A methionine, long, flexible and oily, lies on a helix of the competence protein ComGG from Lactococcus, the target of the nanobody examined here. Every structure and every verdict on binding below comes from computation, not experiment.

The target sequence, possibly one domain of the protein: MTAVVDNQKNLNSQKSFLIAQLMAKMTVGMSHDQTNGKIVFNHGRVEYQKTGEKLVISVSLTDGGDYRFKLPLSEKTN

The starting nanobody: EVQLVESGGGLVQPGGSLRLSCAASGRTDIPIAWGWYRQAPGKGRELVAGIGRMGSDTGYADSVKGRFTISRDNAKNTLYLQMNSLRPEDTAVYYCAFSADADLARLGAGDNYWGQGTLVTVSS

In silico complex, binder last:
Amino acid sequence: MTAVVDNQKNLNSQKSFLIAQLMAKMTVGMSHDQTNGKIVFNHGRVEYQKTGEKLVISVSLTDGGDYRFKLPLSEKTN
Amino acid sequence: EVQLVESGGGLVQPGGSLRLSCAASGRTDIPIAWGWYRQAPGKGRELVAGIGRMGSDTGYADSVKGRFTISRDNAKNTLYLQMNSLRPEDTAVYYCAFSADADLARLGAGDNYWGQGTLVTVSS
């Protein structure tokens, strides 16, 4: 069952990405007025920086995975 | 509607400890991030610590890592911050904040809920 074996490896990669995504979501909610910062999570660390029209979130997991999220800064509607 | 009420602030000597509490009411969902922020005189508000929906995901500012511990009690719908080894530079008004689920495509969501703040003074 090649698909089953591949799914198990894929699930491990998806778990790491989901953890990184959660850390990025927490960082978005936690950054508020700060233009940059570093947050130490139990699964790794995050560095974020708001530069002009974007927020860059760099996630480094202790398992060695690195993820980078570039999010456009939009005018708030409320 | 969500209301957050902080408590536990006060005057403490350097090296001392305090435990802050943040009771939430009116909330029906678990937030993506529930955390503590602080604002020292003449400075902007900064993140202290946050805890995620999964319960085991915690994040700390470098300046407090190893000294502060964030936790939550879901039965009491209460967030805690245990502050140990306090220093004069920890003096600030501490705010609890509840962040709605953040969509990575929607930055600057204004659905954060804040408490009134509790003053922590570390004086030597």
């Amino acid at each position: 069952m090649t698909a089953v074996v591949d799914n198990q490896k894929n699930l491990n990669s998806q778990k790491s990405f989901l953890i990184a995504q959660l850390m990025a979501k927490m960082t978005v909610g936690m950054s508020h007025d700060q233009t940059n910062g570093k947050i130490v999570f139990n699964h790794g660390r995050v560095e974020y920086q708001k530069t002009g029209e974007k927020l860059v979130i760099s996630v480094s997991l202790t398992d060695g995975g690195d993820y980078r999220f570039k999010l456009p800064l939009s005018e708030k509607t409320n | 509607e969500v209301q957050l009420v902080e408590s536990g602030g006060g005057l403490v000597q350097p090296g001392g400890s305090l435990r802050l509490s943040c009771a939430a009411s009116g909330r029906t969902d678990i937030p993506i991030a529930w955390g503590w922020y602080r604002q020292a005189p003449g400075k902007g508000r900064e993140l202290v610590a946050g805890i995620g929906r999964m319960g085991s995901d915690t994040g700390y500012a470098d300046s407090v890592k190893g000294r502060f511990t964030i936790s939550r009690d879901n039965a009491k719908n209460t967030l805690y911050l245990q502050m140990n080894s306090l220093r004069p530079e920890d003096t600030a008004v501490y705010y609890c904040a509840f962040s709605a689920d953040a969509d990575l495509a929607r930055l600057g969501a204004g659905d954060n809920y804040w408490g009134q703040g509790t003053l922590v003074t570390v004086s030597s």

Numbering runs sequentially along each chain, without an antibody scheme. Substitutions are always in the binder, and each variant is compared with the parent, the best design so far. The starting nanobody has no reliable modelled placement on the target, so it has no contacts to describe.

Q: Suppose D57E and G59Q in CDR2 are introduced with G108D in CDR3. What happens to predicted binding?

A: It decreases. The complex remains uncertain, so contacts cannot explain the loss or assign it to one substitution.

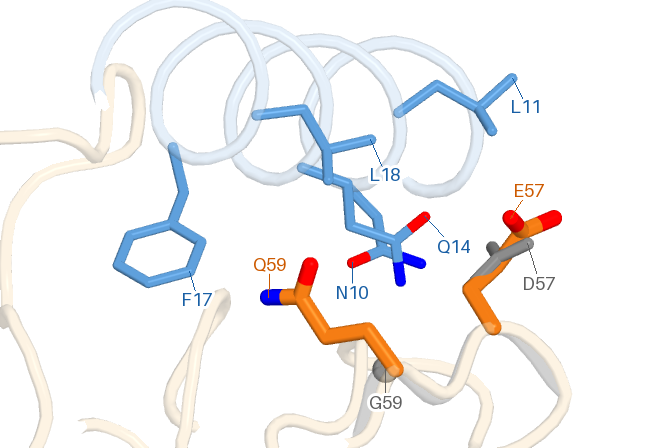
D57E and G59Q near target L11, Q14, F17 and L18, with the parent overlaid on the variant's pose; in close-ups, old side chains are gray, new ones orange and target residues blue. Throughout, dashed lines are the polar contacts of just the one model drawn; some don't hold up in repeat predictions, and the text doesn't count them.

Q: Does N112L, in CDR3, hurt or help modelled binding?

A: It hurts. A polar amide becomes a hydrocarbon, but with neither design reliably placed, the cause is unclear.

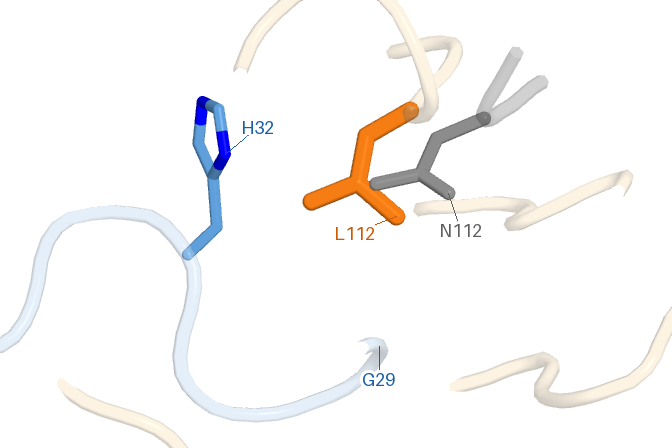
N112L with target G29 and H32.

Q: Would A102Y, in CDR3, be predicted to mature affinity?

A: No, it stays about flat, and the parent is kept. The tyrosine only grazes target K25, apparently too little to matter.

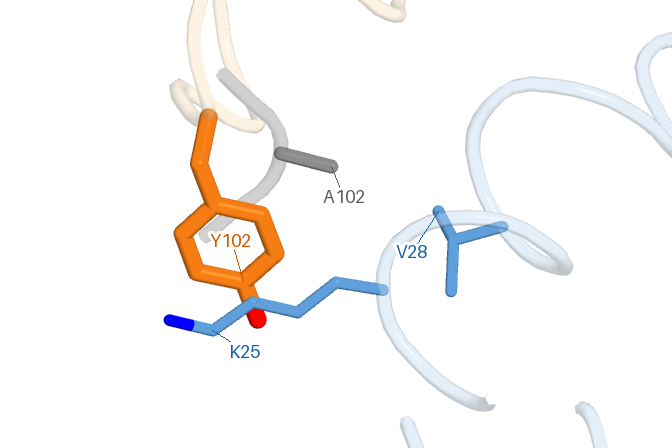
A102Y with target K25 and V28.

Q: Does S56D, in CDR2, impair computed binding?

A: No, it is left much as it was. The added negative charge does not settle the binder's position, and is not carried forward.

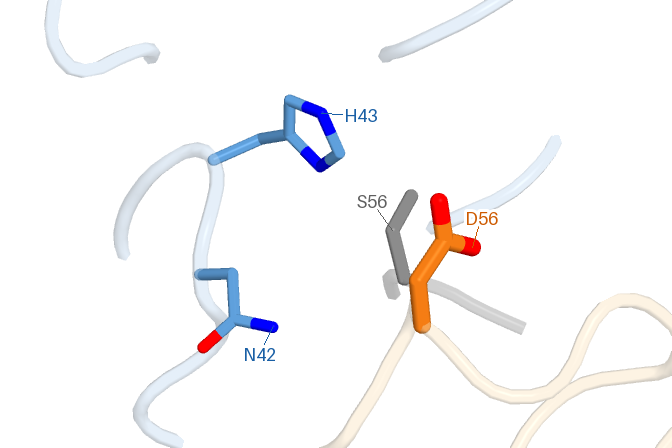
S56D with target N42 and H43.

Q: Does G52P, in CDR2, lose or gain predicted affinity?

A: It loses. Proline restricts a backbone that glycine leaves flexible, which may be the cost, though there is no trustworthy pose to check.

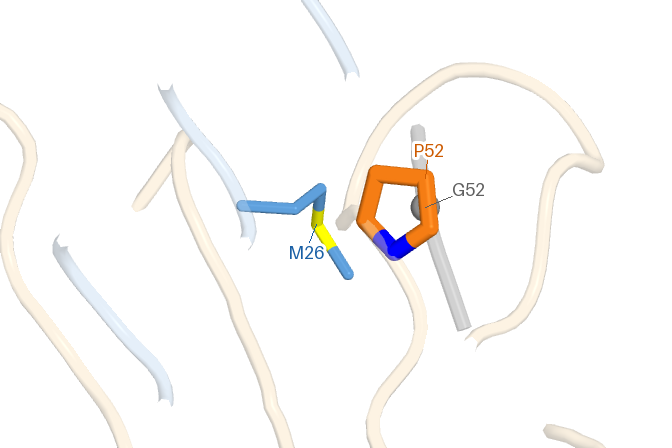
G52P with target M26.

Q: Suppose D57V is introduced in CDR2. What happens to modelled binding?

A: It increases, and this variant becomes the parent. The binder now has a defined position, with V57 nestled against target L22, M26, F41 and H43. This largely hydrophobic patch probably suits valine better than a carboxylate, which is costly to strip of water. That fits the earlier variant with glutamate here, which stayed unplaced.

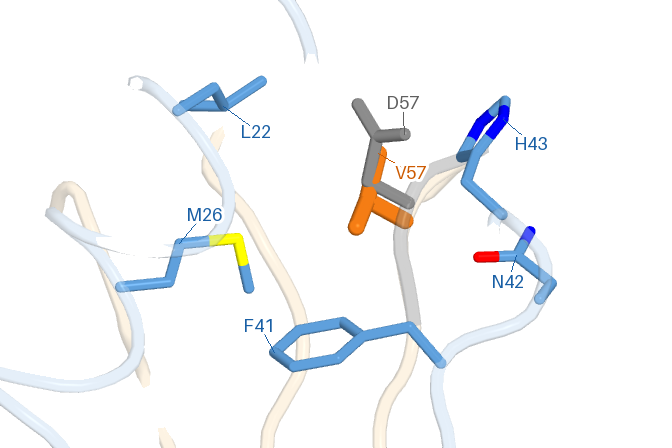
D57V with target L22, M26, F41, N42 and H43.

Q: Binder G50, in CDR2, lightly touches target M30. Does G50R hurt or help predicted binding?

A: It hurts badly, and the defined pose disappears. There is probably no room for a long, charged side chain against this methionine.

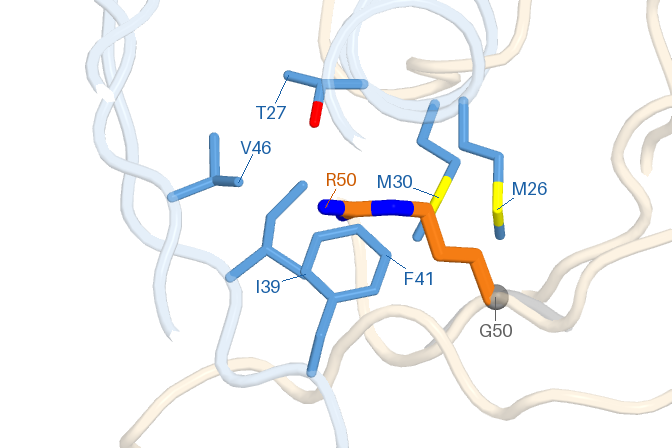
G50R overlaid on the parent's pose, with target M26, M30, I39 and F41.

Q: Besides G50's light contact, binder S56 makes a backbone hydrogen bond to target N42, and binder N112 hydrogen-bonds to target H32. Would G50K, S56E and N112P together be predicted to mature affinity?

A: No, they erode it severely, and the placement becomes unreliable. Lysine may crowd position 50 as arginine seems to, and proline lacks the asparagine's amide, but their effects cannot be separated.

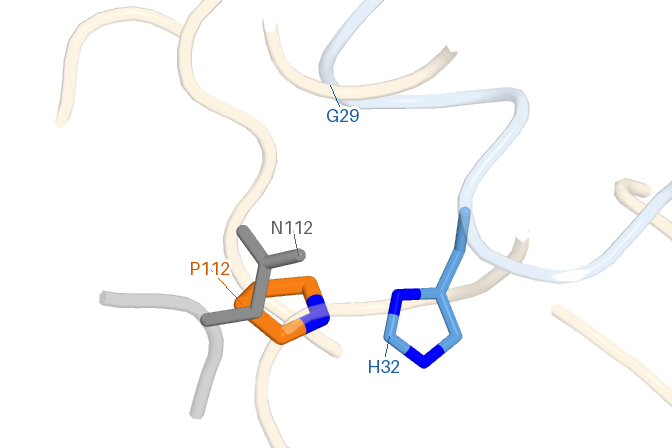
N112P overlaid on the parent's pose, with target G29 and H32.

Q: Binder I32, in CDR1, rests against target K25. Does I32V impair computed binding?

A: No, it is essentially intact. Valine, branched like isoleucine but shorter, still reaches K25, which probably explains the tie. The parent keeps I32.

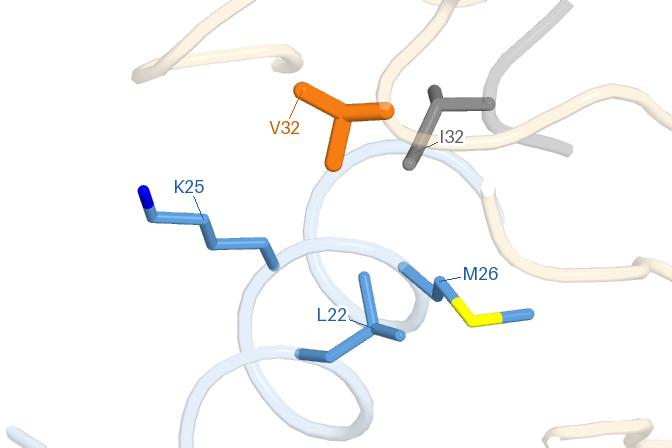
I32V with target L22, K25 and M26.

Q: Binder A33, in CDR1, sits against target M26 and M30. Does A33Y lose or gain predicted affinity?

A: Neither, and A33 stays. The tyrosine lies on target G29 and M30 instead, while binder W114 loses its packing against target H32. The gains and losses seem to cancel.

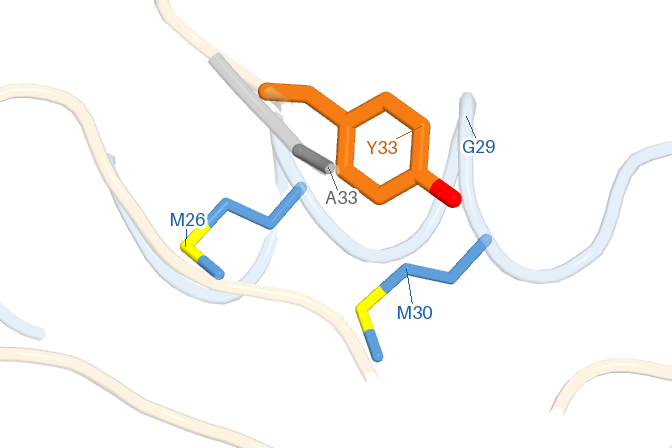
A33Y with target M26, G29 and M30.

Q: Binder G59 skims target M30, I39, V40 and F41. What happens to modelled binding with G59Y?

A: It decreases, and the pose is no longer dependable. The neighboring binder backbone lies close along a target strand, so a ring here may force the chains apart.

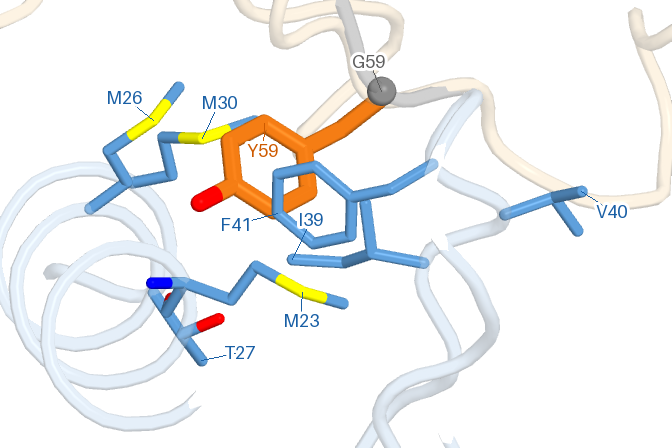
G59Y overlaid on the parent's pose, with target M30, I39, V40 and F41.

Q: Binder G52 just brushes target M26. Does G52A hurt or help predicted binding?

A: Neither, so the parent stands. The new methyl group meets M26 more fully, suggesting room for a small side chain but little reward.

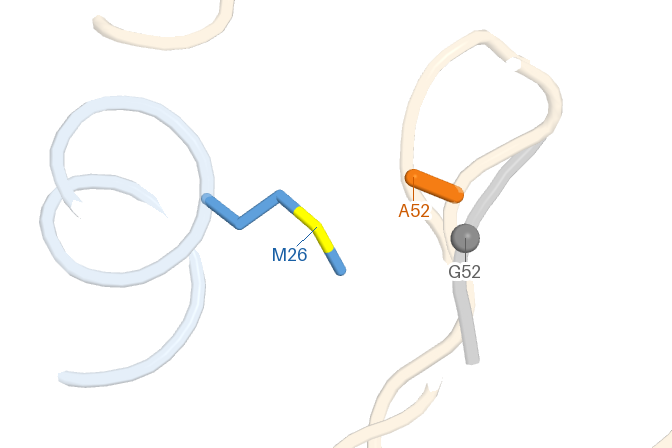
G52A with target M26.

Q: Binder L104, in CDR3, leans on target K25 and L71. Would L104Y be predicted to mature affinity?

A: Yes, by a large margin, and it becomes the parent. The tyrosine makes only glancing contacts with target K25, V28, P72, S74 and E75. Its ring and hydroxyl may suit this partly polar edge, but such light contacts do not explain so large a gain.

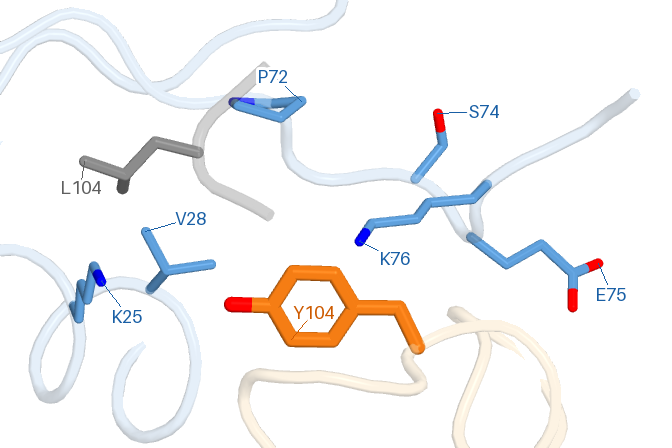
L104Y with target K25, V28, P72, S74 and E75, the parent overlaid on the variant's pose.

Q: In CDR1, binder D29 has no lasting target contact and I32 lies against target L22 and K25; binder N112 still hydrogen-bonds to target H32. Do D29E, I32L and N112L together impair computed binding?

A: Yes. E29 stays unengaged, L32 keeps only L22, and L112 merely grazes target G29 and H32. Binder A33 also leaves target M26, and binder Y37 loses its hydrogen bond to the backbone of target M30. Any of these losses could contribute.

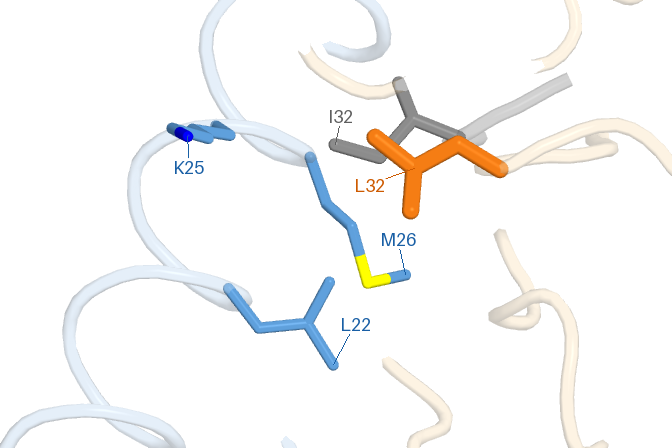
I32L with target L22, K25 and M26.

Q: Binder G52 still only brushes target M26. Does G52Y lose or gain predicted affinity?

A: It loses, although the tyrosine presses on target L22 and M26. Since alanine is tolerated, the ring may be too bulky; more contact need not mean a better fit.

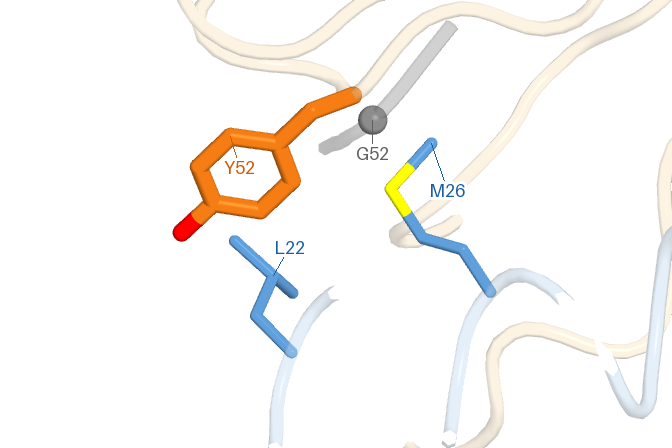
G52Y with target L22 and M26.

Q: Binder G50 skims target M26 and M30, G59 skims target M30 and I39 to F41, and A105 in CDR3 grazes target E75. What happens to modelled binding with G50S, G59A and A105V?

A: It decreases. S50 meets target M30 and A59 meets target F41, while V105 has no steady partner. Binder Y37 loses its packing and hydrogen bond with M30, and binder D62 its salt bridge to target R45. Filling the glycine positions may nudge the framework away, though no single substitution can be blamed.

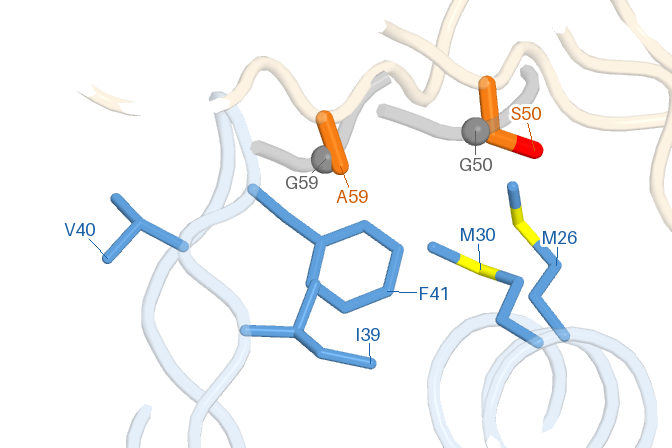
G59A and G50S with target M26, M30, I39, V40 and F41.

Q: With binder G50 skimming the same methionines, does G50S alone hurt or help predicted binding?

A: It hurts badly, leaving no reliable pose. Even serine seems too much here, which points to space rather than charge alone. Why the preceding combination keeps its pose is unexplained.

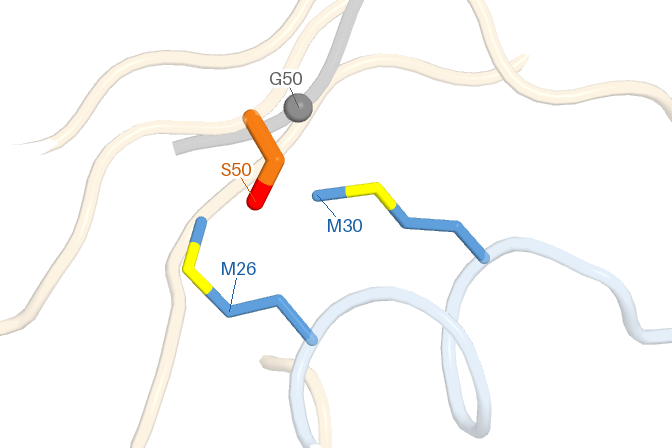
G50S with target M26 and M30.

Q: Binder G52 brushes target M26, A102 has no steady contact, and G108 grazes target E75. Would G52S, A102Y and G108P together be predicted to mature affinity?

A: Yes, and all three pass into the new parent. S52 settles against target M26, Y102 lies on target K25, L71 and P72, and P108 has no lasting contact. Binder I32 gains M26, while binder Y37 loses its hydrogen bond to target M30. The added packing plausibly helps, and proline may stiffen CDR3, but credit cannot be divided: A102Y alone is neutral in the starting design.

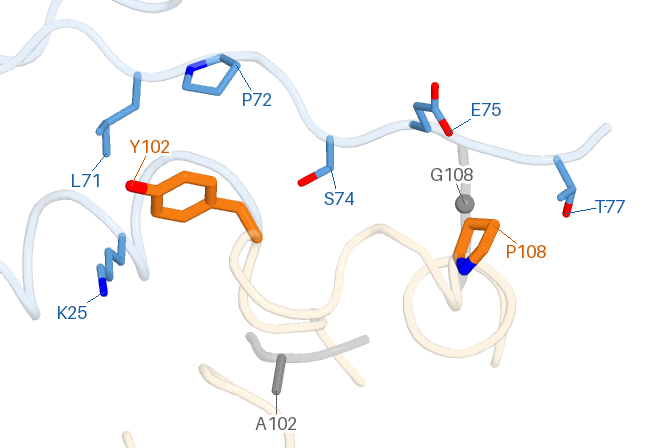
A102Y and G108P with target K25, L71, P72 and E75, the parent overlaid on the variant's pose.

Q: Binder I32 now fits against target L22, K25 and M26. Does I32F impair computed binding?

A: Yes, severely. Phenylalanine keeps L22 and K25 but not M26, and neighboring binder A33 loses target M26 and M30. The larger ring probably lifts CDR1 off the helix.

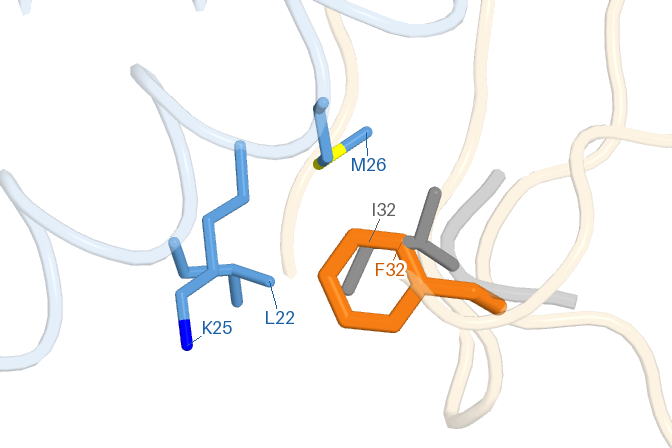
I32F with target L22, K25 and M26.

The best design overall carries G52S, D57V, A102Y, L104Y and G108P. It is predicted to bind far better than the start, with moderate confidence in the modelled interface.

Its sequence: EVQLVESGGGLVQPGGSLRLSCAASGRTDIPIAWGWYRQAPGKGRELVAGISRMGSVTGYADSVKGRFTISRDNAKNTLYLQMNSLRPEDTAVYYCAFSADYDYARLPAGDNYWGQGTLVTVSS

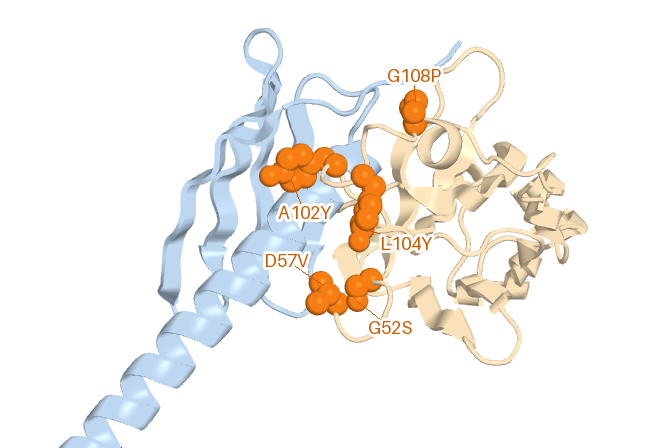
The final complex, with the target pale blue, the binder pale orange and side chains that differ from the start as orange spheres.

The predictions favor a close, hydrophobic fit around target M26 and M30. Binder I32, A33, S52 and V57 surround M26, while A33 and framework Y37 and L47 cover M30. Position 57 does best with valine rather than an acid, position 32 with isoleucine or valine, and position 52 with something small. In CDR3, the models prefer tyrosine at 104 and, as part of a combination, tyrosine at 102 against target K25, L71 and P72.

Polar contacts complete the modelled interface: the backbones of binder S56 and T58 hydrogen-bond to target N42, binder Y60 pairs backbone to backbone with target V40, and binder D62 forms a salt bridge with target R45. The predictions favor keeping glycine at binder 50 and 59, and avoiding large rings at 32 and 52, proline at 52, and leucine or proline in place of N112.